# Substitutions in a nanobody against an Acrocarpospora Wbl protein

The surface covered by this nanobody centred on one helix of its target, a 4Fe-4S Wbl-type domain-containing protein from Acrocarpospora. That helix presented a largely nonpolar face with a glutamate at one end, while a proline, a valine and another glutamate formed a neighbouring patch.

Target sequence: MTLLQLPRTIAPPNTLSDLNELRLTVMAYGTCRGTTNPDAWFPDEPDWEDDSQEATEARGTHKQTARMLCGGCPVRAECLEAALAEEQLLPRSAIHGIRGARSAWERLKLRRSRQRSATRQTRKAA

Starting nanobody: QVQLQESGGGLVQAGGSLRLSCAASGSISNVYGEGWYRQAPGKQRELVAAINVKGKEYYANSVKGRFTISRDNAANTVYLQMNSLKPEDTAVYYCNVRSLYGDFEFQDYWGQGTQVTVSS

Co-folded model of the target and the binder:
Amino acid sequence: MTLLQLPRTIAPPNTLSDLNELRLTVMAYGTCRGTTNPDAWFPDEPDWEDDSQEATEARGTHKQTARMLCGGCPVRAECLEAALAEEQLLPRSAIHGIRGARSAWERLKLRRSRQRSATRQTRKAA
Amino acid sequence: QVQLQESGGGLVQAGGSLRLSCAASGSISNVYGEGWYRQAPGKQRELVAAINVKGKEYYANSVKGRFTISRDNAANTVYLQMNSLKPEDTAVYYCNVRSLYGDFEFQDYWGQGTQVTVSS
């Protein structure tokens, strides 16, 4: 399987209908559909507050695992945006697994980055 | 009864082209999308290309830029244009039609498969 960066992006969904279309797309064409080894998508995650060297190395390993499992998936962009939308209001402890070629840790960081950018844009528009 | 029939496979030299066709006989209700999958010996079947009813196209990374999926609604036929073929593209290619029934449940219809062999 070719390891692929995520060069293609799609806009976050604005409505439940948009989110459901992303979900259907992932269910239709996701490479993980029909896997015989679903546990591979759920590596043990360090606590999100753990800043030890061991936790940092594990997160690096999980990043590589996510790219290996999902990097060739034709709908990984849709999968990622569906995941972020579903997880937007969940506590960090409820966010698990590899989705959209991203580890749970990577999705949490992306969520925070988007929230910070949205806050800056709102303050400038005011 | 719905039957899907692939055609257009064969033996071709690396760098060559083939065009696969998939003709459907009969009607399938609630089509969500159509696609091409392939399976090489010792490997799992993988999605190659798909086109949904809104015309959105999806490609495996290994074929992007070389393969193009298209649909002729009047002919009830889906095509896969395969250019710049490589030995790694050697596989049995299967046509798929996927219908949606219920909220998130799919029914798959499959063709019999057509062999594509790319020699170096």
């Amino acid at each position: 399987m070719t390891l692929l960066q995520l060069p293609r992006t799609i806009a976050p969904p604005n409505t439940l209908s948009d989110l459901n279309e992303l979900r259907l797309t992932v269910m239709a064409y996701g490479t993980c559909r029909g896997t015989t080894n679903p546990d591979a998508w759920f590596p043990d995650e360090p606590d999100w507050e753990d800043d030890s060297q061991e936790a940092t190395e594990a997160r690096g390993t999980h990043k590589q695992t996510a790219r290996m499992l999902c990097g060739g998936c034709p709908v990984r962009a849709e999968c990622l945006e569906a995941a972020l939308a579903e997880e937007q209001l969940l506590p960090r402890s409820a966010i698990h697994g590899i989705r959209g070629a991203r580890s749970a840790w990577e999705r949490l960081k992306l969520r925070r980055s988007r929230q910070r950018s949205a806050t800056r844009q709102t303050r400038k528009a005011a | 009864q719905v039957q899907l029939q692939e055609s257009g496979g064969g033996l071709v030299q690396a760098g060559g082209s083939l065009r696969l066709s998939c003709a459907a006989s009969g009607s399938i209700s609630n089509v969500y999308g159509e696609g091409w999958y392939r399976q090489a010996p010792g490997k799992q079947r993988e999605l190659v290309a798909a086109i949904n009813v809104k015309g959105k196209e999806y490609y495996a990374n290994s074929v992007k830029g070389r393969f193009t999926i298209s649909r002729d609604n009047a002919a009830n036929t889906v095509y896969l244009q395969m250019n710049s073929l490589k030995p790694e593209d050697t596989a049995v290619y299967y046509c798929n039609v996927r219908s949606l029934y219920g909220d998130f449940e799919f029914q798959d219809y499959w063709g019999q498969g057509t062999q594509v062999t790319v020699s170096s």

In the starting model, binder Y32 in CDR1 lay against target L24, A28 and Y29 and hydrogen-bonded to T25. Binder L47, A50 and Y58 gathered around target Y29, while L100, F104 and F106 in CDR3 covered target L24. Numbering is sequential along each chain and follows no antibody scheme.

All structures and binding effects here were computed, so however plausible they seem, they remain unmeasured predictions. Each mutant was built from and compared with the incumbent, the best design up to that point.

## Y32R/Y59F/D103Y

Predicted affinity decreased sharply with Y32R/Y59F/D103Y. The mutant could not be placed reliably, so its contacts were unknown. Binder positions 59 and 103 had only grazed the target, making the likeliest cause the charged arginine that replaced a ring on the nonpolar helix face.

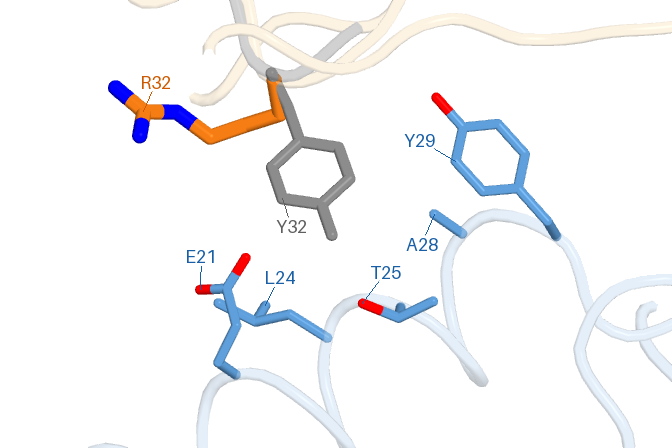
Y32R overlaid on the earlier pose near target L24, T25, A28 and Y29, with the old side chain gray, the new one orange and target residues blue. The close-ups each come from a single predicted structure, whose polar contacts are dashed; the description keeps to bonds found in a majority of the models.

## Y32H/Y59F/D108W

Y32H/Y59F/D108W was far inferior by the score, and no dependable complex emerged. Histidine is smaller and more polar than tyrosine and may have covered the helix poorly. D108W also removed the acid that had paired with target R33.

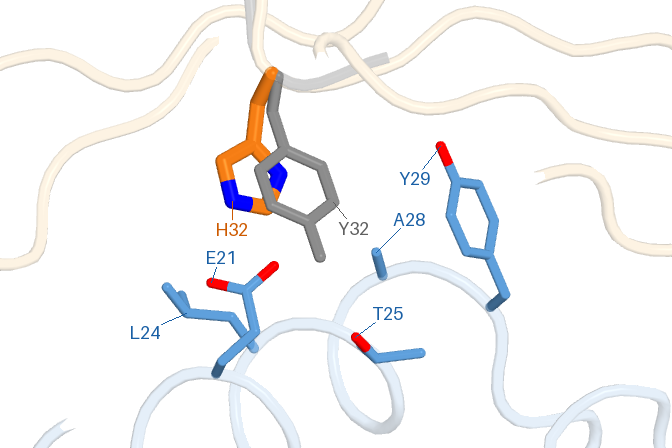
Y32H on the earlier pose, beside target L24, T25 and Y29.

## Y32F/Y58W/L100R/D103L

Computed binding went down steeply for Y32F/Y58W/L100R/D103L, leaving its placement uncertain. It deleted the hydroxyl at binder position 32, enlarged the ring beside target Y29 and V75, and put a charge where leucine had met target L24. Any of these could have contributed.

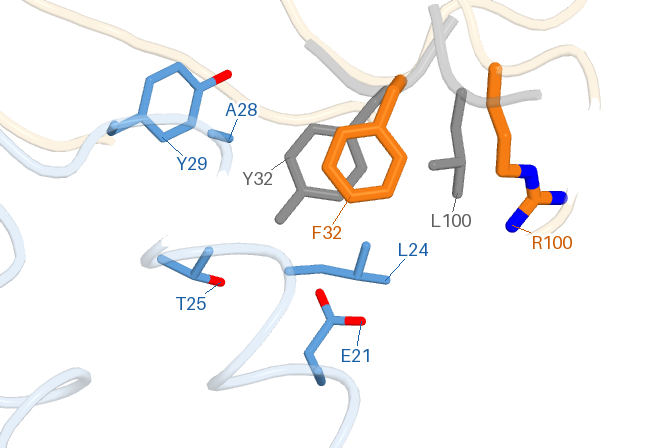
Y32F and L100R on the earlier pose, near target L24 and T25.

## S29E/Y58F/R98K/F104G

S29E/Y58F/R98K/F104G was predicted to boost binding and became the incumbent. Binder F58 kept target T25 and V75 while exchanging Y29 for E78. Binder K98 rested against target A28 and Y29, giving up arginine's hydrogen bond to the A28 backbone but also its closeness to target R33, which may have eased repulsion. F104G surrendered most of its contact with the helix, suggesting that this ring was dispensable, and binder E29 made no lasting contact.

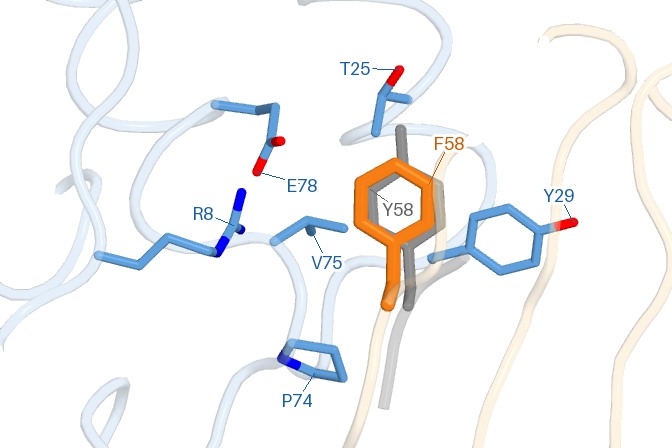
Y58F among target T25, Y29, V75 and E78.

## Y32F/K54V/E57I/K98R

With Y32F/K54V/E57I/K98R, predicted affinity decreased. Binder F32 still covered the helix but lost the hydrogen bonds to target T25, and K54V removed a salt bridge that the incumbent made with target E21. Binder R98 regained its backbone hydrogen bond along with its proximity to target R33, while I57 stayed out of the interface. The polar losses and renewed repulsion perhaps outweighed a new contact between binder F58 and target Y29.

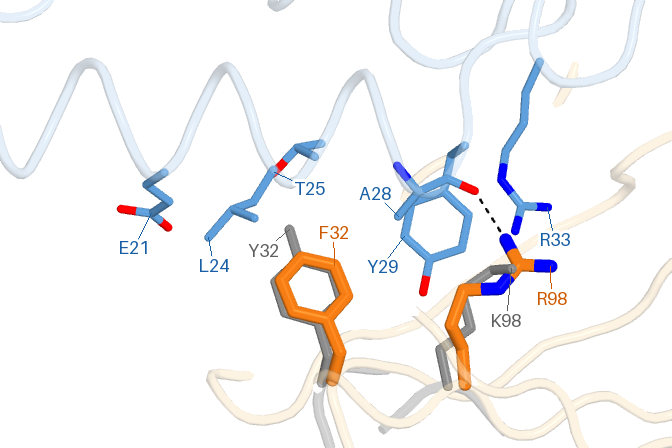
Y32F and K98R with target T25, A28, Y29 and R33.

## Y32E/A50S/F58Y/G104P

Y32E/A50S/F58Y/G104P was predicted to diminish binding greatly and gave no trustworthy pose. Burying a carboxylate against target L24 and A28 would probably be costly, although the proline could also have distorted CDR3.

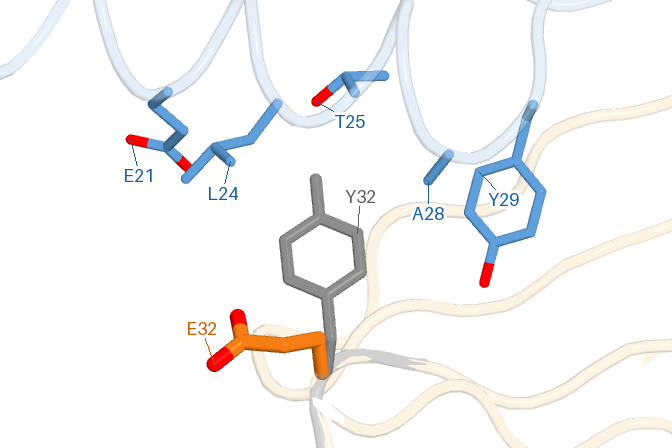
Y32E on the earlier pose, facing target L24, A28 and Y29.

## K56Y/F58T/K98R/G104S

By the score, K56Y/F58T/K98R/G104S was far inferior. Its binding geometry was unresolved even though binder Y32 remained. Threonine may have been too small and polar to replace the ring spanning target T25, V75 and E78, and K98R risked renewed repulsion from target R33.

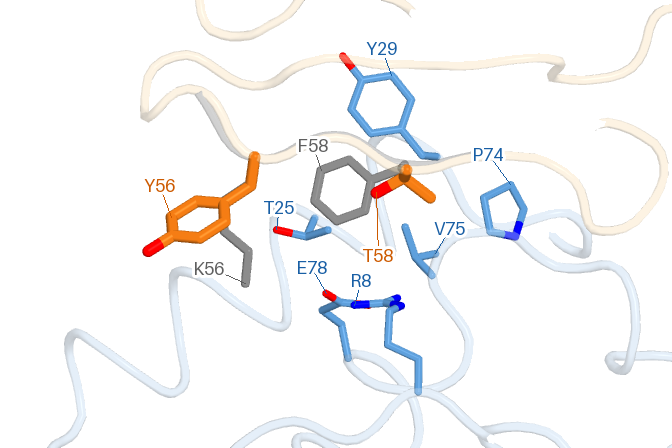
F58T and K56Y on the earlier pose, near target T25, V75 and E78.

## Y32N/A50S/G104R

Y32N/A50S/G104R brought a large decrease in predicted affinity. Binder N32 held none of tyrosine's contacts steadily, and binder N61 lost touch with target G72. Since binder S50 still met target Y29 and R104 reached target M27, the vacancy left by the ring seemed the main problem.

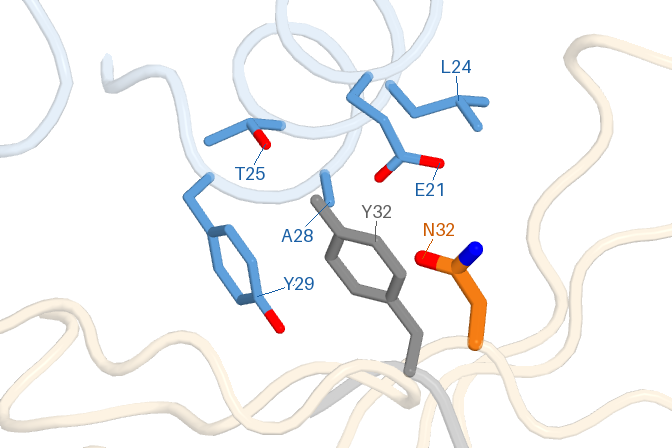
Y32N beside target L24, T25, A28 and Y29.

## G33A/K54Y/G104E

Computed binding went far down with G33A/K54Y/G104E, and no reliable arrangement was found. K54Y removed the charge paired with target E21. Alanine may also have crowded the spot where binder G33 skimmed target Y29, while binder E104 brought an acid toward nonpolar target L24 and M27.

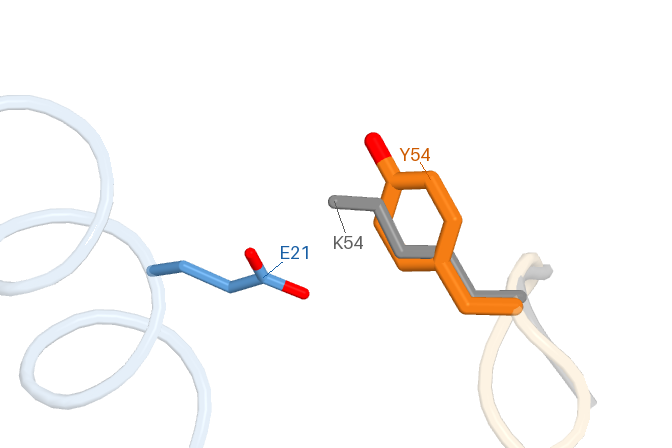
K54Y on the earlier pose, next to target E21.

## Y32F/V53R/K56R

Predicted affinity increased with Y32F/V53R/K56R, and all three substitutions were carried forward. Where valine had made no steady contact, binder R53 lay against target E21 and took over the salt bridge from K54. Binder F32 retained the ring's packing without its hydrogen bonds, but binder N52 now bonded to target T25. R56 only brushed target I10 and E78. The replacement hydrogen bond might explain why Y32F was tolerated here after appearing in inferior mutants.

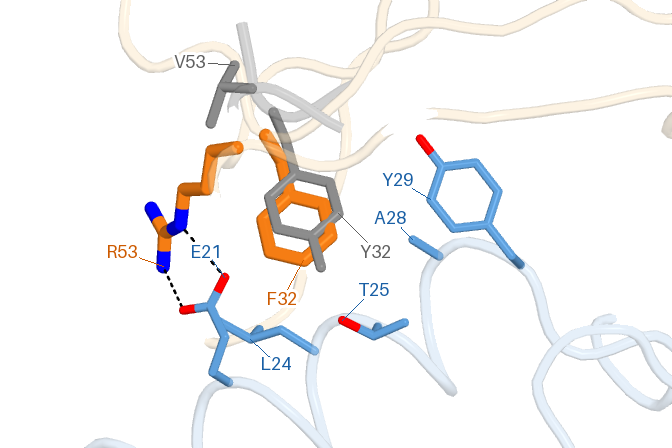
Y32F and V53R with target E21, L24, T25 and Y29.

## G33Q/I51M/D108L

G33Q/I51M/D108L was predicted to diminish binding severely and could not be positioned with confidence. Binder G33 and I51 had both lain at the edge of target Y29, whereas D108 no longer had a steady partner. Glutamine may have needed room that glycine did not.

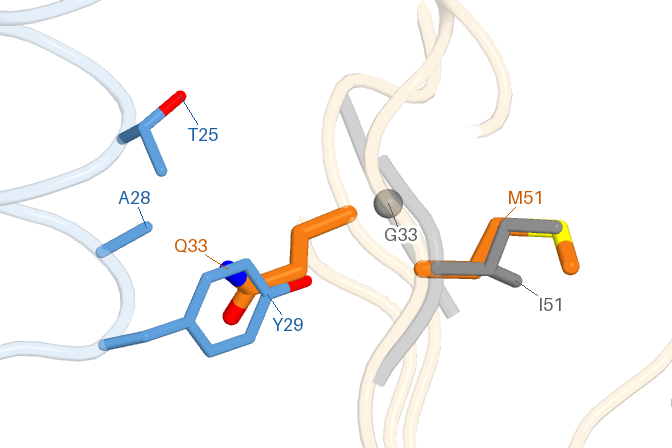
G33Q and I51M on the earlier pose, near target T25, A28 and Y29.

## F32L/R53Y/R56I/D108M

The F32L/R53Y/R56I/D108M mutant proved far inferior by the score. With no credible complex to inspect, the natural suspects were the loss of the binder's central ring and of the arginine that paired with target E21.

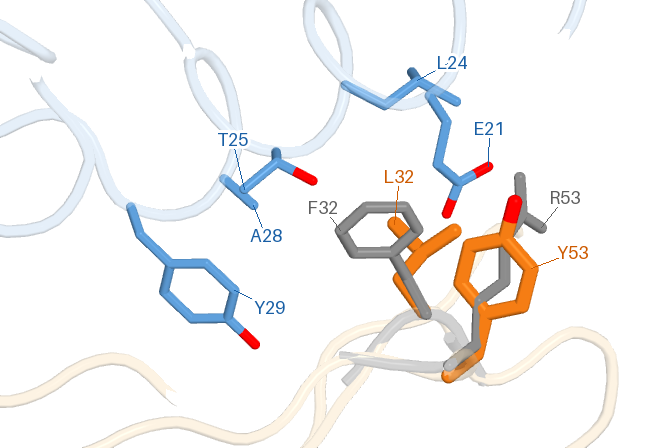
F32L and R53Y on the earlier pose, beside target E21, L24 and Y29.

## F32I/N52L/F58I/K98S

For F32I/N52L/F58I/K98S, computed binding went down markedly. Binder I32 reached only target L24, and S98 scarcely met target A28 and Y29. N52L traded the hydrogen bond to target T25 for nonpolar contact, while binder I58 settled against target Y29 and V75. The unchanged binder F106 also lost target L24, suggesting that shorter side chains had loosened the fit along the helix.

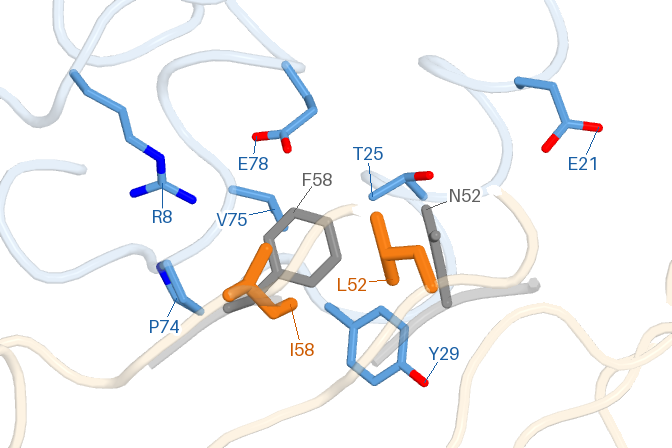
F58I and N52L among target T25, Y29 and V75.

## R56K/Y59R/L100Y

R56K/Y59R/L100Y decreased predicted affinity. Binder K56 gained a salt bridge to target E78, Y100 kept contact with target L24, and R59 remained peripheral. However, the hydrogen bond from binder N52 to target T25 disappeared. The contacts did not settle the cause, but an added salt bridge evidently guaranteed no improvement.

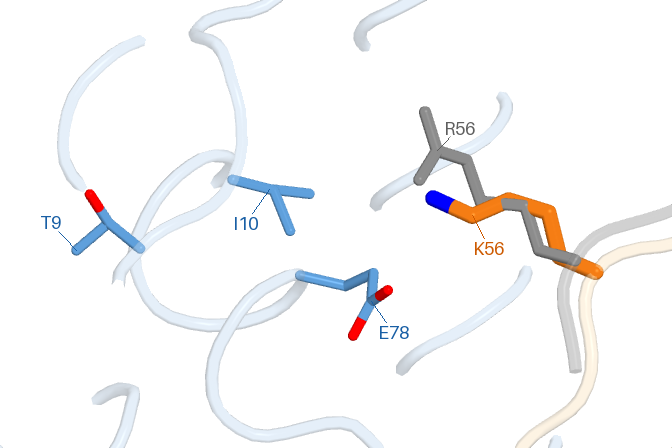
R56K near target T9, I10 and E78.

## F32M/A50I/F106I/D108Y

A steep decrease in predicted affinity followed F32M/A50I/F106I/D108Y, whose pose remained uncertain. Both binder rings covering target L24 and A28 were replaced at once, and isoleucine may have been too bulky where alanine had fitted against target Y29.

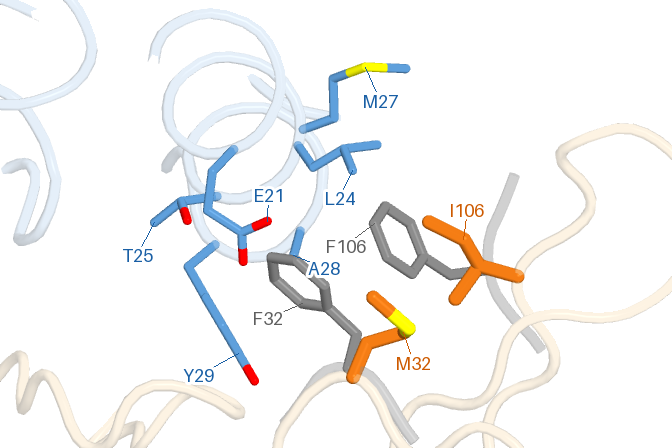
F32M and F106I on the earlier pose, over target L24, M27 and A28.

## F32L/E34V/Y59L/K98S

F32L/E34V/Y59L/K98S was predicted to diminish binding substantially. Binder L32 retained only target L24, S98 made little contact, and L100 and F106 both came away from target L24. A new backbone hydrogen bond between binder V34 and target Y29 apparently could not compensate, and binder L59 stayed marginal. The pattern echoed the earlier mutant containing F32I and K98S.

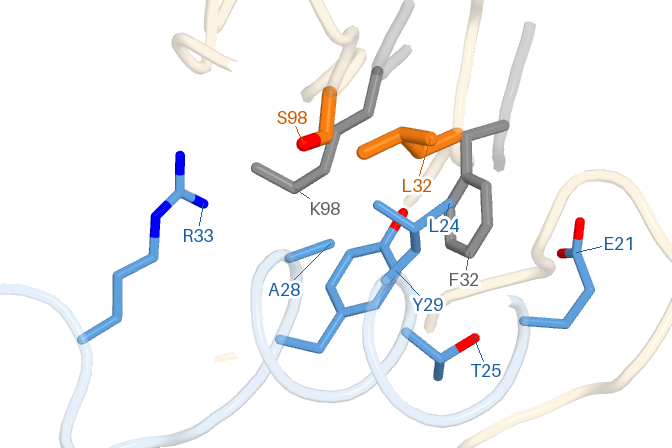
F32L and K98S with target L24, A28 and Y29.

## E34M/N52T/K54V/F58L

Computed binding went up with E34M/N52T/K54V/F58L, making it the incumbent. Binder L58 contacted target T25, Y29 and V75, while binder R56 took over the contact with target E78 and binder N61 gained a hydrogen bond to target R76. V54 preserved contact with target E21, and binder M34 and T52 touched the target only lightly. A better fit around the neighbouring patch may have outweighed the lost hydrogen bond to target T25.

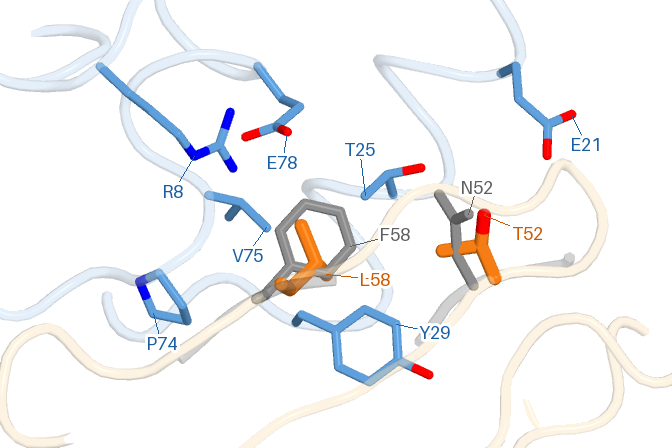
F58L and N52T among target T25, Y29, V75 and E78.

## G33Y/A50G/K98N

G33Y/A50G/K98N was far inferior by the score and yielded no convincing placement. It shortened two binder residues that met target Y29, including the lysine that by then also hydrogen-bonded to the target A28 backbone. Tyrosine in place of glycine may have added a clash.

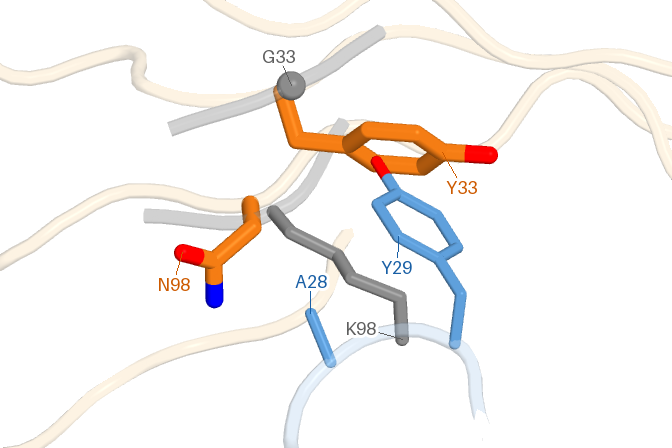
K98N and G33Y on the earlier pose, beside target A28 and Y29.

## What this target wanted from a binder

The best design was the E34M/N52T/K54V/F58L mutant, far superior to the start by the score and with a confidently modelled interface. Altogether it carried S29E/Y32F/E34M/N52T/V53R/K54V/K56R/Y58L/R98K/F104G.

Final nanobody: QVQLQESGGGLVQAGGSLRLSCAASGSIENVFGMGWYRQAPGKQRELVAAITRVGRELYANSVKGRFTISRDNAANTVYLQMNSLKPEDTAVYYCNVKSLYGDGEFQDYWGQGTQVTVSS

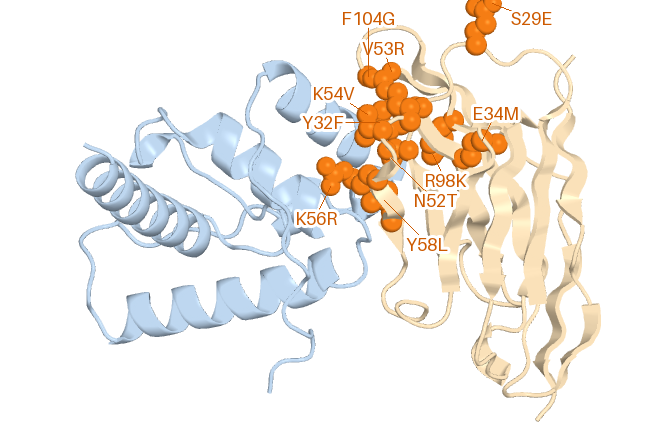
The final complex, with the target pale blue, the binder pale orange and side chains that differ from the start as orange spheres.

No substitution was tested alone, so individual preferences are inferences. The predictions favored phenylalanine or tyrosine at binder position 32, spanning target L24, T25, A28 and Y29, with nonpolar L100 and F106 extending the cover. Around target Y29 they favored binder L47, a small A50, leucine or phenylalanine at 58, and lysine at 98. At the edges, the favored design paired binder R53 and R56 with target E21 and E78, and hydrogen-bonded binder N61 to target G71 and R76.

The predictions disfavored mutants with charged, smaller polar or aliphatic residues at binder position 32, replacements for G33 or A50, or short side chains at 98. Individual hydrogen bonds and salt bridges could be traded, but modelled binding was best when the binder kept broad, close coverage of the helix face and placed positive charges beside the flanking glutamates.